The target was a VPA1267 family protein from Pseudomonadota, or possibly a single domain of it. The site was a mostly helical surface on which a hydrophobic patch lay among basic and acidic side chains.

Target sequence: MANGRQLSRENFETFLVWMASKSDQDFQSLESRGVLSRTKVSRECGFSKSSLDQNPHIKKALRTLESELRDRGVLPSLVKRS

Starting antibody Fv: VH: EVQLQQSGAELVRPGASVKLSCTASGFDDDDADMHWVKQRPEQGLEWIGRIILFYDIIRYAPKFQDKATITADTSSNTAYLQLSSLTSEDTAVYYCTRSPLTPNPRFQYWGQGTTLTVSS VL: DIQMTQTTSSLSASLGDRVTISCRASQDIKTLLNWYQQKPDGTVKLLIYYTSRLYSGVPSRFSGSGSGTDYSLTISNLEQEDIATYFCQQSRIFPATFGGGTKVEIK

Modelled complex:
Amino acid sequence: MANGRQLSRENFETFLVWMASKSDQDFQSLESRGVLSRTKVSRECGFSKSSLDQNPHIKKALRTLESELRDRGVLPSLVKRS
Amino acid sequence: EVQLQQSGAELVRPGASVKLSCTASGFDDDDADMHWVKQRPEQGLEWIGRIILFYDIIRYAPKFQDKATITADTSSNTAYLQLSSLTSEDTAVYYCTRSPLTPNPRFQYWGQGTTLTVSS
Amino acid sequence: DIQMTQTTSSLSASLGDRVTISCRASQDIKTLLNWYQQKPDGTVKLLIYYTSRLYSGVPSRFSGSGSGTDYSLTISNLEQEDIATYFCQQSRIFPATFGGGTKVEIK
């Protein structure tokens, strides 16, 4: 509790290392219902799903990664209703 | 509307140091992933390194680890490239450029370049 | 480091021509290949990423293809504004590396 900014930076650095270690096939194995499973991502990174979901920099990087993976066919396109 | 503005041309002597700057504006947040690229005439482009401004996370290409120092001022959205022990090999145009935070960089936005001339 | 080779350093073509620029990687880069345009004034723009994806605002006369170690950029209908130097760049293996460039000129 004394240094939330330091923990936030450490989680982000862990996420960057995790992201750089993955192949397209690895990302495909993490797919669930059109997105990367936050449960699997947080487990592989070694921090809580709450920590993943509440870090604004991790959230943005993960959305960017998903967009790029869709662009190259690793993740399915999101289906629009109408 | 998005812009990377680089500092002006530099003429310096061998052995000196120089510090180049790059300021980002028009971006929607302070998530700046700033890269530096060197271009010598007839030798193409060389990636130097990058900084992630909001956490000061820096990485260098191995050949520039002892030549370059990248720093930033997140309050002004500015990255800096310091080059030490200058030689004629450092005469080049230096670009800053920005990539999404992904494992596979693509350089979407480029500054105008800063010409560095190292001359005795 | 992965070496990127653009064997043709410059080429001349007529307006309206189909121009193809080649790029070869020293090892498989898994289609993680980008193309950039540098105008004579030094302005650099991203044209194509991931081998064949057009970046926003890039004219459709630009296209990219390739796999493994061999990649190409094609301009289907050369225009005056396309006078520039074109660079490939791989992003599969750290550090990012660039080809030596191919300068396109009008005859």

All structures and outcomes below were computed, and none was tested experimentally. Binder residues carry the prefix H: (heavy chain) or L: (light chain) and are numbered sequentially along each chain; residues without a prefix belong to the target. Each design was made from the best one so far, the template, and compared with it.

In the starting complex, CDR-H2 gathered around Arg9, Phe12 and His57, while two CDR-H1 aspartates paired with Lys60. CDR-H3 reached Met19, Leu65 and Glu68, and CDR-L2 met Asp71 and Arg72.

The predicted effect of H:Ile57→Tyr, in CDR-H2, was to weaken binding greatly. The isoleucine had rested against Arg9, Phe12 and Glu13, whereas the tyrosine design could not be placed reliably on the target. A long phenolic side chain may not fit a space suited to a compact aliphatic one. The starting design remained the template.

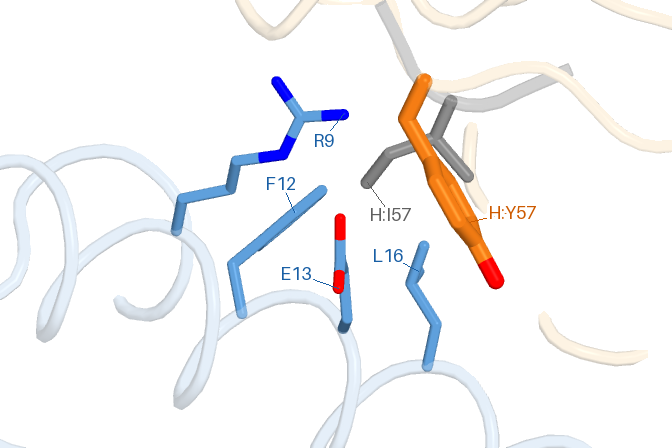
H:Ile57→Tyr, with the old side chain in gray, the new one in orange, and target residues Arg9, Phe12, Glu13 and Leu16 in blue. In every panel, a dashed line is a polar contact in that particular model; the discussion ignores those that don't recur across predictions.

Introducing H:Asp33→Phe into CDR-H1 increased the predicted affinity. The aspartate had made no stable target contact, and the phenylalanine just grazed Leu16. H:Ile52 also gained contact with Leu16, although H:Asp31 lost its salt bridge to Lys60. Replacing a charge with a nonpolar ring probably gave the leucine more compatible surroundings. This design became the template.

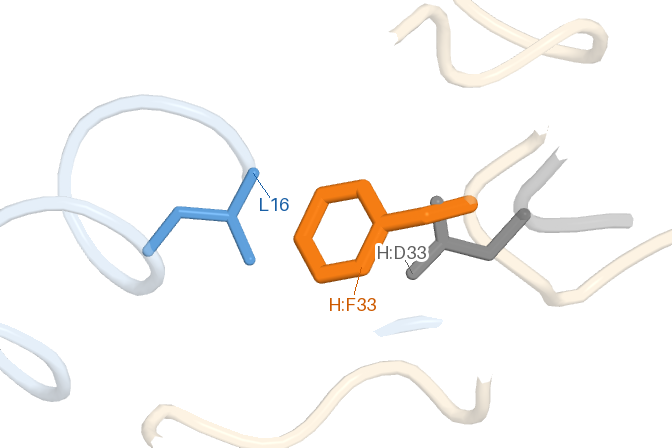
H:Asp33→Phe, shown with target Leu16.

Following L:Arg92→Asp, in CDR-L3, the binder was predicted to bind about as strongly as before. Neither side chain engaged the target consistently, which may explain why even a charge reversal mattered so little. The mutation was not kept.

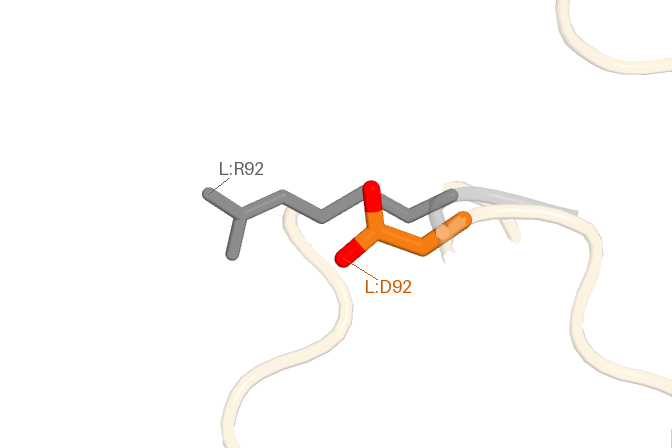
L:Arg92→Asp, with no target residue near enough to be drawn.

The variant combining H:Asp29→Glu in CDR-H1 with L:Tyr50→Asp in CDR-L2 was predicted to lose affinity. H:Glu29 kept the salt bridge to Lys60 but not the aspartate's packing, and L:Asp50 replaced the tyrosine's packing against Arg72 with a salt bridge. Elsewhere, H:Asp31 paired with Lys60 again and H:Phe33 settled against Leu16. Ion pairs carry a desolvation cost and may not have repaid the lost packing, but neither mutation could be singled out. Both were dropped.

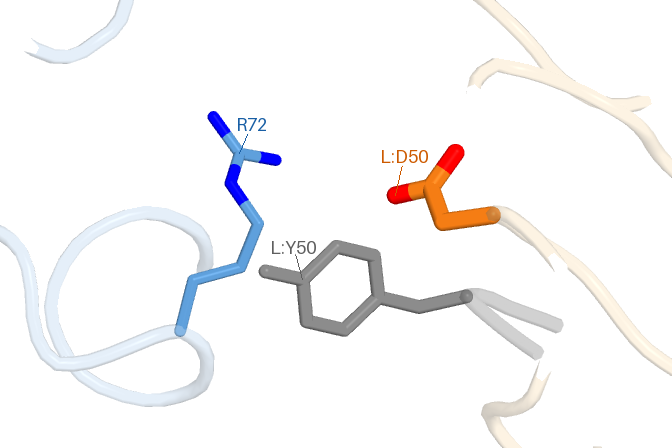
L:Tyr50→Asp, shown with target Arg72.

According to the prediction, H:Asn104→His in CDR-H3 likely had little effect on binding. The asparagine had only brushed Glu68 and Arg72, and the histidine held no lasting contact, so there was apparently little to lose. The template was unchanged.

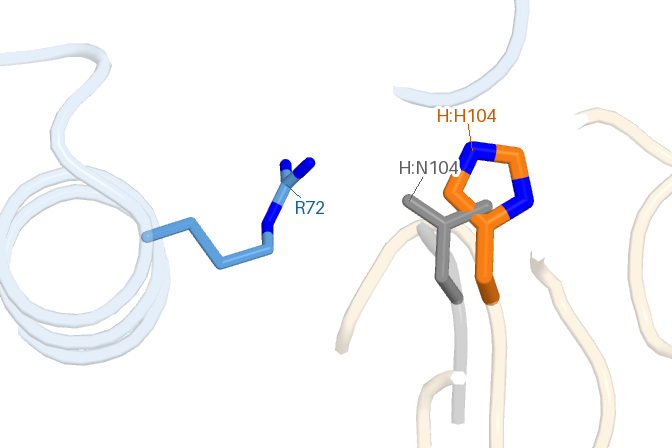
H:Asn104→His, shown with target Arg72.

When H:Tyr55→Ser in CDR-H2 and L:Tyr50→Asp were applied together, predicted binding fell steeply. H:Tyr55 had lain against Ser8, Arg9, Phe12 and His57, with a backbone hydrogen bond to Arg9, and L:Tyr50 had leaned on Arg72. No dependable binding pose emerged for the variant. Serine is probably too small to replace so broad an aromatic contact, although the light-chain mutation may have contributed. Neither was retained.

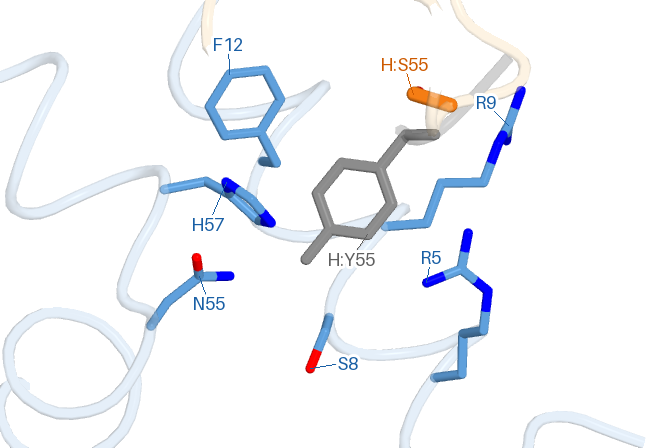
H:Tyr55→Ser laid onto the earlier design's pose, with target Arg5, Ser8, Arg9, Phe12, Asn55 and His57.

The computed effect of H:Ile52→Lys with H:Tyr55→Leu, both in CDR-H2, was to weaken binding severely. H:Ile52 had covered Phe12 and Leu16, and H:Tyr55 had spanned Ser8, Arg9, Phe12 and His57. The new complex was too uncertain for contacts to be assigned. A charge beside the hydrophobic patch, the loss of the aromatic ring, or both could have been responsible. The design was set aside.

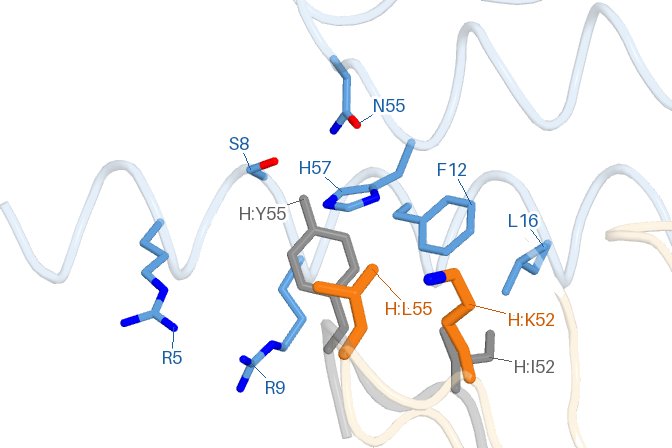
H:Tyr55→Leu and H:Ile52→Lys, with target residues including Arg9, Phe12, Leu16 and His57.

Introducing H:Arg106→Lys into CDR-H3 raised the modelled affinity. Both residues formed a salt bridge with Glu68, so that contact alone did not explain the difference. Elsewhere, H:Thr102 met Leu65, H:Asn104 hydrogen-bonded to Arg72 and L:Tyr49 to Asp71, while L:Arg53 lost its packing against Asp71. The smaller lysine may have let neighbouring loops settle while preserving the charge pair. This design became the template.

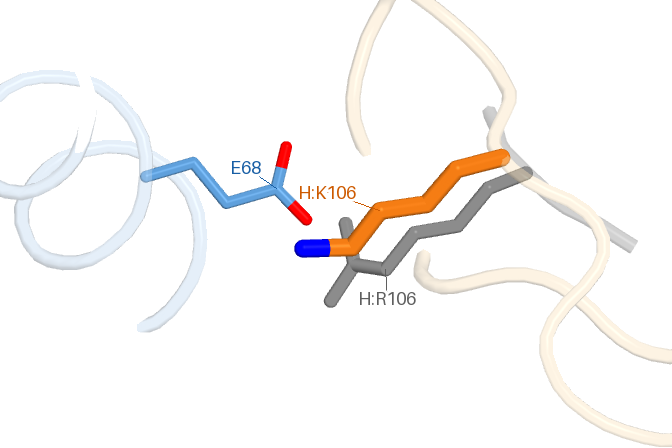
H:Arg106→Lys, shown with target Glu68.

After H:Pro100→Glu, in CDR-H3, the binder was expected to hold the target about as tightly as before. The proline had skimmed Thr64 and Glu68; the glutamate packed against Thr64 but brought its negative charge near Glu68. L:Tyr50 gained contact with Glu68 and L:Arg53 with Asp71, while H:Thr102 left Leu65 and H:Asn104 lost its hydrogen bond to Arg72. These changes plausibly cancelled out, and the mutation was not kept.

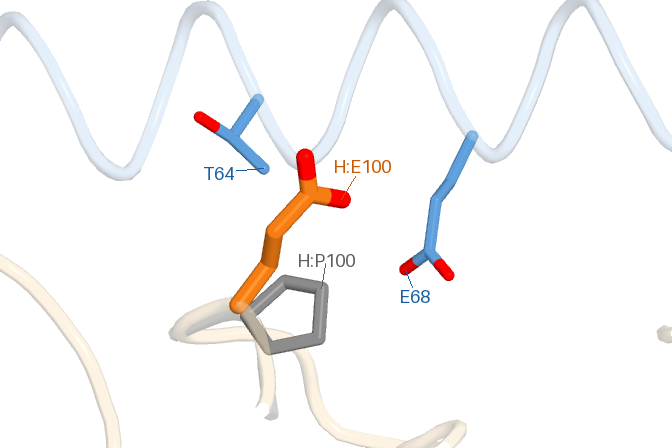
H:Pro100→Glu, shown with target Thr64 and Glu68.

The variant carrying H:Ile52→Val in CDR-H2 and H:Leu101→Ile in CDR-H3 was predicted to gain affinity. H:Val52 stayed on Phe12 but gave up Leu16, against which H:Phe33 now packed. H:Leu101 had only grazed Phe12, Met19 and Ala61, whereas H:Ile101 sat against Phe12. L:Arg53 gained packing and a salt bridge with Asp71. Lost in exchange were the packing of H:Thr102 with Leu65 and of L:Tyr49 with Asp71, and the hydrogen bond from H:Asn104 to Arg72. The pair may have improved the nonpolar fit around Phe12, though neither mutation was tested alone. Both entered the template.

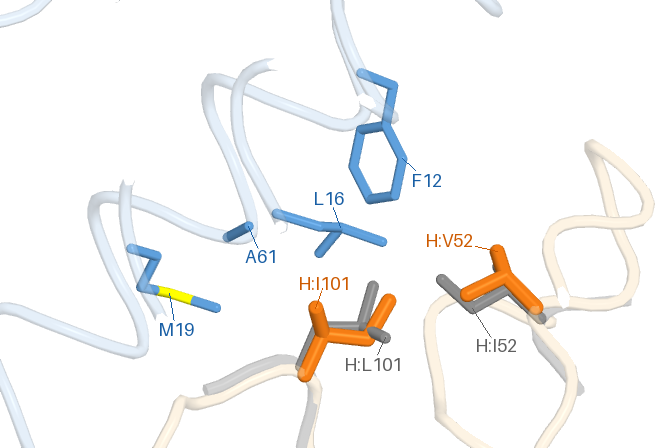
H:Leu101→Ile and H:Ile52→Val, with target Phe12, Leu16, Met19 and Ala61.

As modelled, H:Pro100→Glu together with H:Pro105→Val, both in CDR-H3, likely made little difference to binding. The glutamate again exchanged the proline's marginal contacts for packing against Thr64, while neither residue at H:105 steadily engaged the target. The loop appeared to tolerate losing both prolines, but the template stayed as it was.

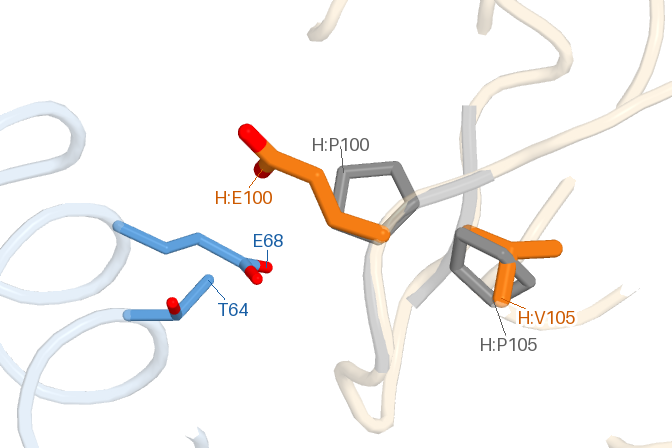
H:Pro100→Glu and H:Pro105→Val, with target Thr64 and Glu68.

When H:Pro100→Glu was applied alone to this template, predicted binding stayed essentially flat. Faint contacts with Thr64 and Glu68 gave way to a firmer one with Thr64, and H:Asp31 gained packing against His57. Any benefit may have been offset by placing an acid in the neighbourhood of Glu68. The proline was retained.

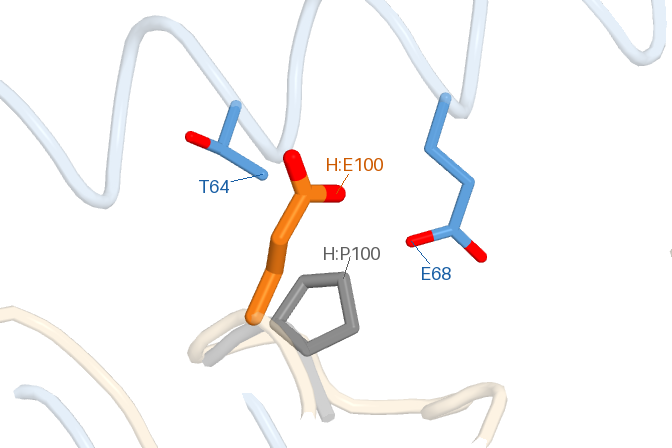
H:Pro100→Glu beside target Thr64 and Glu68.

The predicted effect of H:Pro103→Phe, in CDR-H3, was to weaken binding. The proline had nestled against Met19 and Leu65, whereas the phenylalanine lay against Ala20 instead. The larger ring presumably could not occupy the same hydrophobic spot, and the loop may also have missed proline's rigidity. The mutation was discarded.

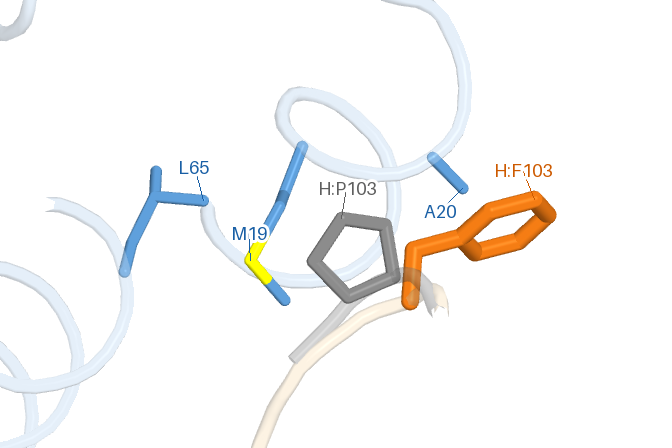
H:Pro103→Phe, with target Met19, Ala20 and Leu65.

Introducing H:Asp56→Gly into CDR-H2 along with the reversion H:Lys106→Arg left the computed affinity about the same. The aspartate's backbone hydrogen bond with Arg9 dwindled to a slight touch with glycine, while H:Arg106 maintained the salt bridge to Glu68 and H:Asp31 regained one to Lys60. Lysine's earlier advantage was not evident here, perhaps because it depended on context or was masked by the glycine. Neither mutation was adopted.

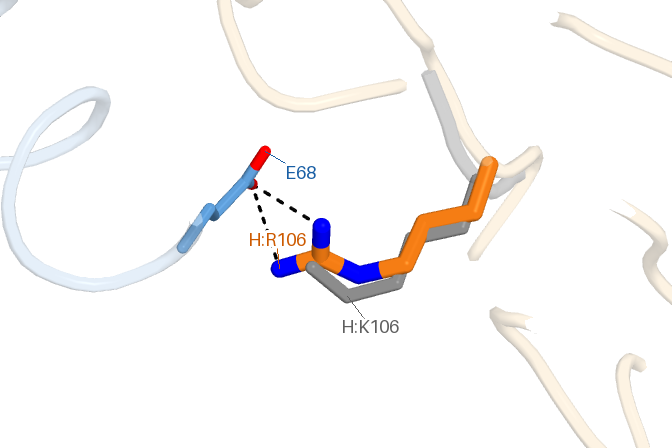
H:Lys106→Arg, shown with target Glu68.

Following H:Asn104→His, now on the updated template, the binder was predicted to bind about as well as before. The asparagine had lightly touched Glu68 and Arg72, and the histidine brushed only Arg72, again suggesting a peripheral position. The asparagine stayed.

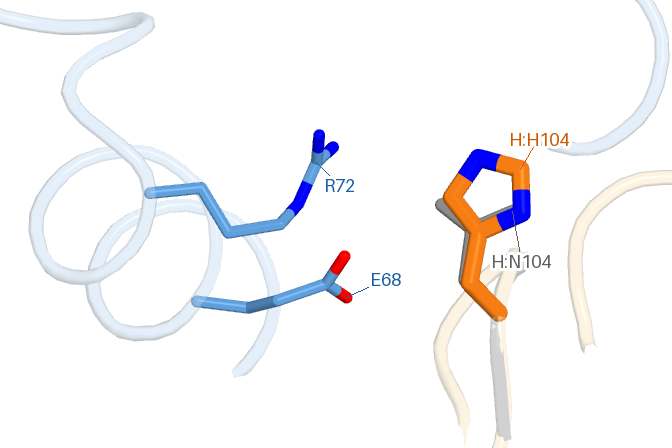
H:Asn104→His, with target Glu68 and Arg72.

The H:Asp30→Tyr variant was expected to keep roughly the template's affinity. Although this CDR-H1 position lay between two aspartates that contacted Lys60, neither its old nor its new side chain made a persistent target contact. The ring apparently found nothing to rest on and was not carried forward.

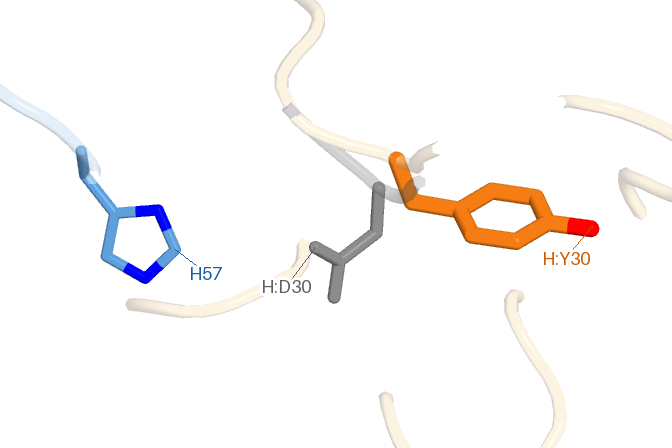
H:Asp30→Tyr, shown with target His57.

Judging from the prediction, H:Pro105→Val alone likely had no appreciable effect on binding. Neither proline nor valine held a contact with the target. The adjacent H:Asn104 recovered its hydrogen bond to Arg72, without evident benefit, and the template was kept.

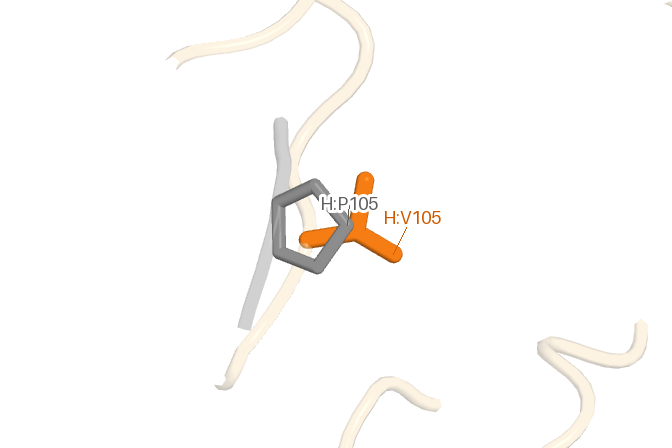
H:Pro105→Val, with no target residue close enough to be shown.

When H:Ile57→Asp and H:Lys106→Asn were applied, predicted binding went down. H:Asp57 lost the isoleucine's packing against Arg9, Phe12 and Glu13; it contacted Leu16 instead and placed a like charge near Glu13. H:Asn106 lost the salt bridge to Glu68 and made no stable contact in its place. Either change could have been costly, and their effects were not separated. Both were rejected.

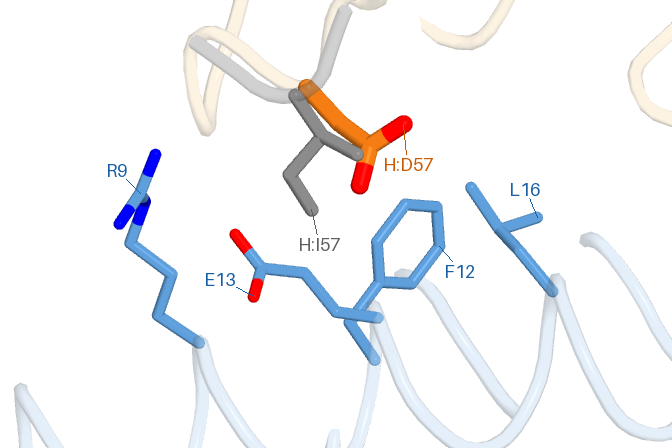
H:Ile57→Asp, with target Arg9, Phe12, Glu13 and Leu16.

The best design overall combined H:Asp33→Phe, H:Ile52→Val, H:Leu101→Ile and H:Arg106→Lys with an unchanged light chain. It was predicted to bind far better than the starting Fv, and its interface was modelled with confidence.

Final design: VH: EVQLQQSGAELVRPGASVKLSCTASGFDDDDAFMHWVKQRPEQGLEWIGRIVLFYDIIRYAPKFQDKATITADTSSNTAYLQLSSLTSEDTAVYYCTRSPITPNPKFQYWGQGTTLTVSS VL: DIQMTQTTSSLSASLGDRVTISCRASQDIKTLLNWYQQKPDGTVKLLIYYTSRLYSGVPSRFSGSGSGTDYSLTISNLEQEDIATYFCQQSRIFPATFGGGTKVEIK

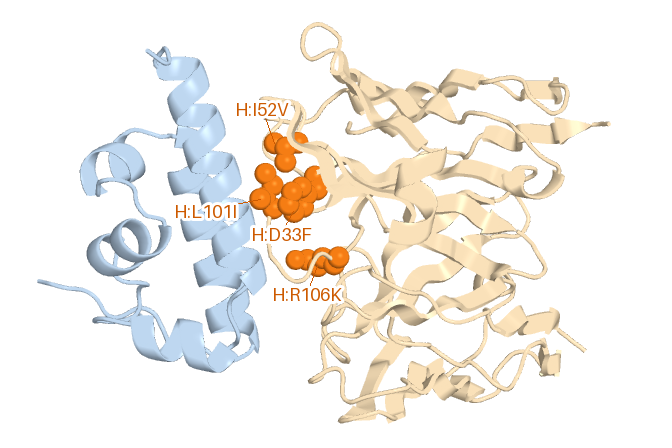
The whole final complex, with the target in pale blue, the binder in pale orange, and side chains that differ from the start as orange spheres.

Overall, the predictions favored closely fitted nonpolar side chains around Phe12 and Leu16. H:Phe33 covered Leu16, while the branched pair H:Val52 and H:Ile101 joined H:Phe54, H:Tyr55 and H:Ile57 around Phe12. A broad aromatic residue appeared to suit H:55, where it also reached Arg5, Ser8, Arg9 and His57. An aliphatic residue suited H:57, and compact proline suited H:103, against Met19 and Leu65. Around this core, the favored design offered complementary charges: H:Asp29 and H:Asp31 toward Lys60, a basic residue at H:106 for Glu68 (lysine did better in the one direct comparison), and L:Arg53 for Asp71. L:Tyr50 added a hydrogen bond to Glu68 and packing against Glu68 and Arg72.

The substitutions tried at H:30, H:100, H:104, H:105 and L:92 offered no predicted gain. The clearest changes to avoid were bulky aromatic rings at H:57 and H:103. On the less direct evidence of paired mutations, the predictions also disfavored putting a charge at H:52 or H:57, removing the ring of H:Tyr55 or L:Tyr50, lengthening H:Asp29, and giving up the positive charge facing Glu68.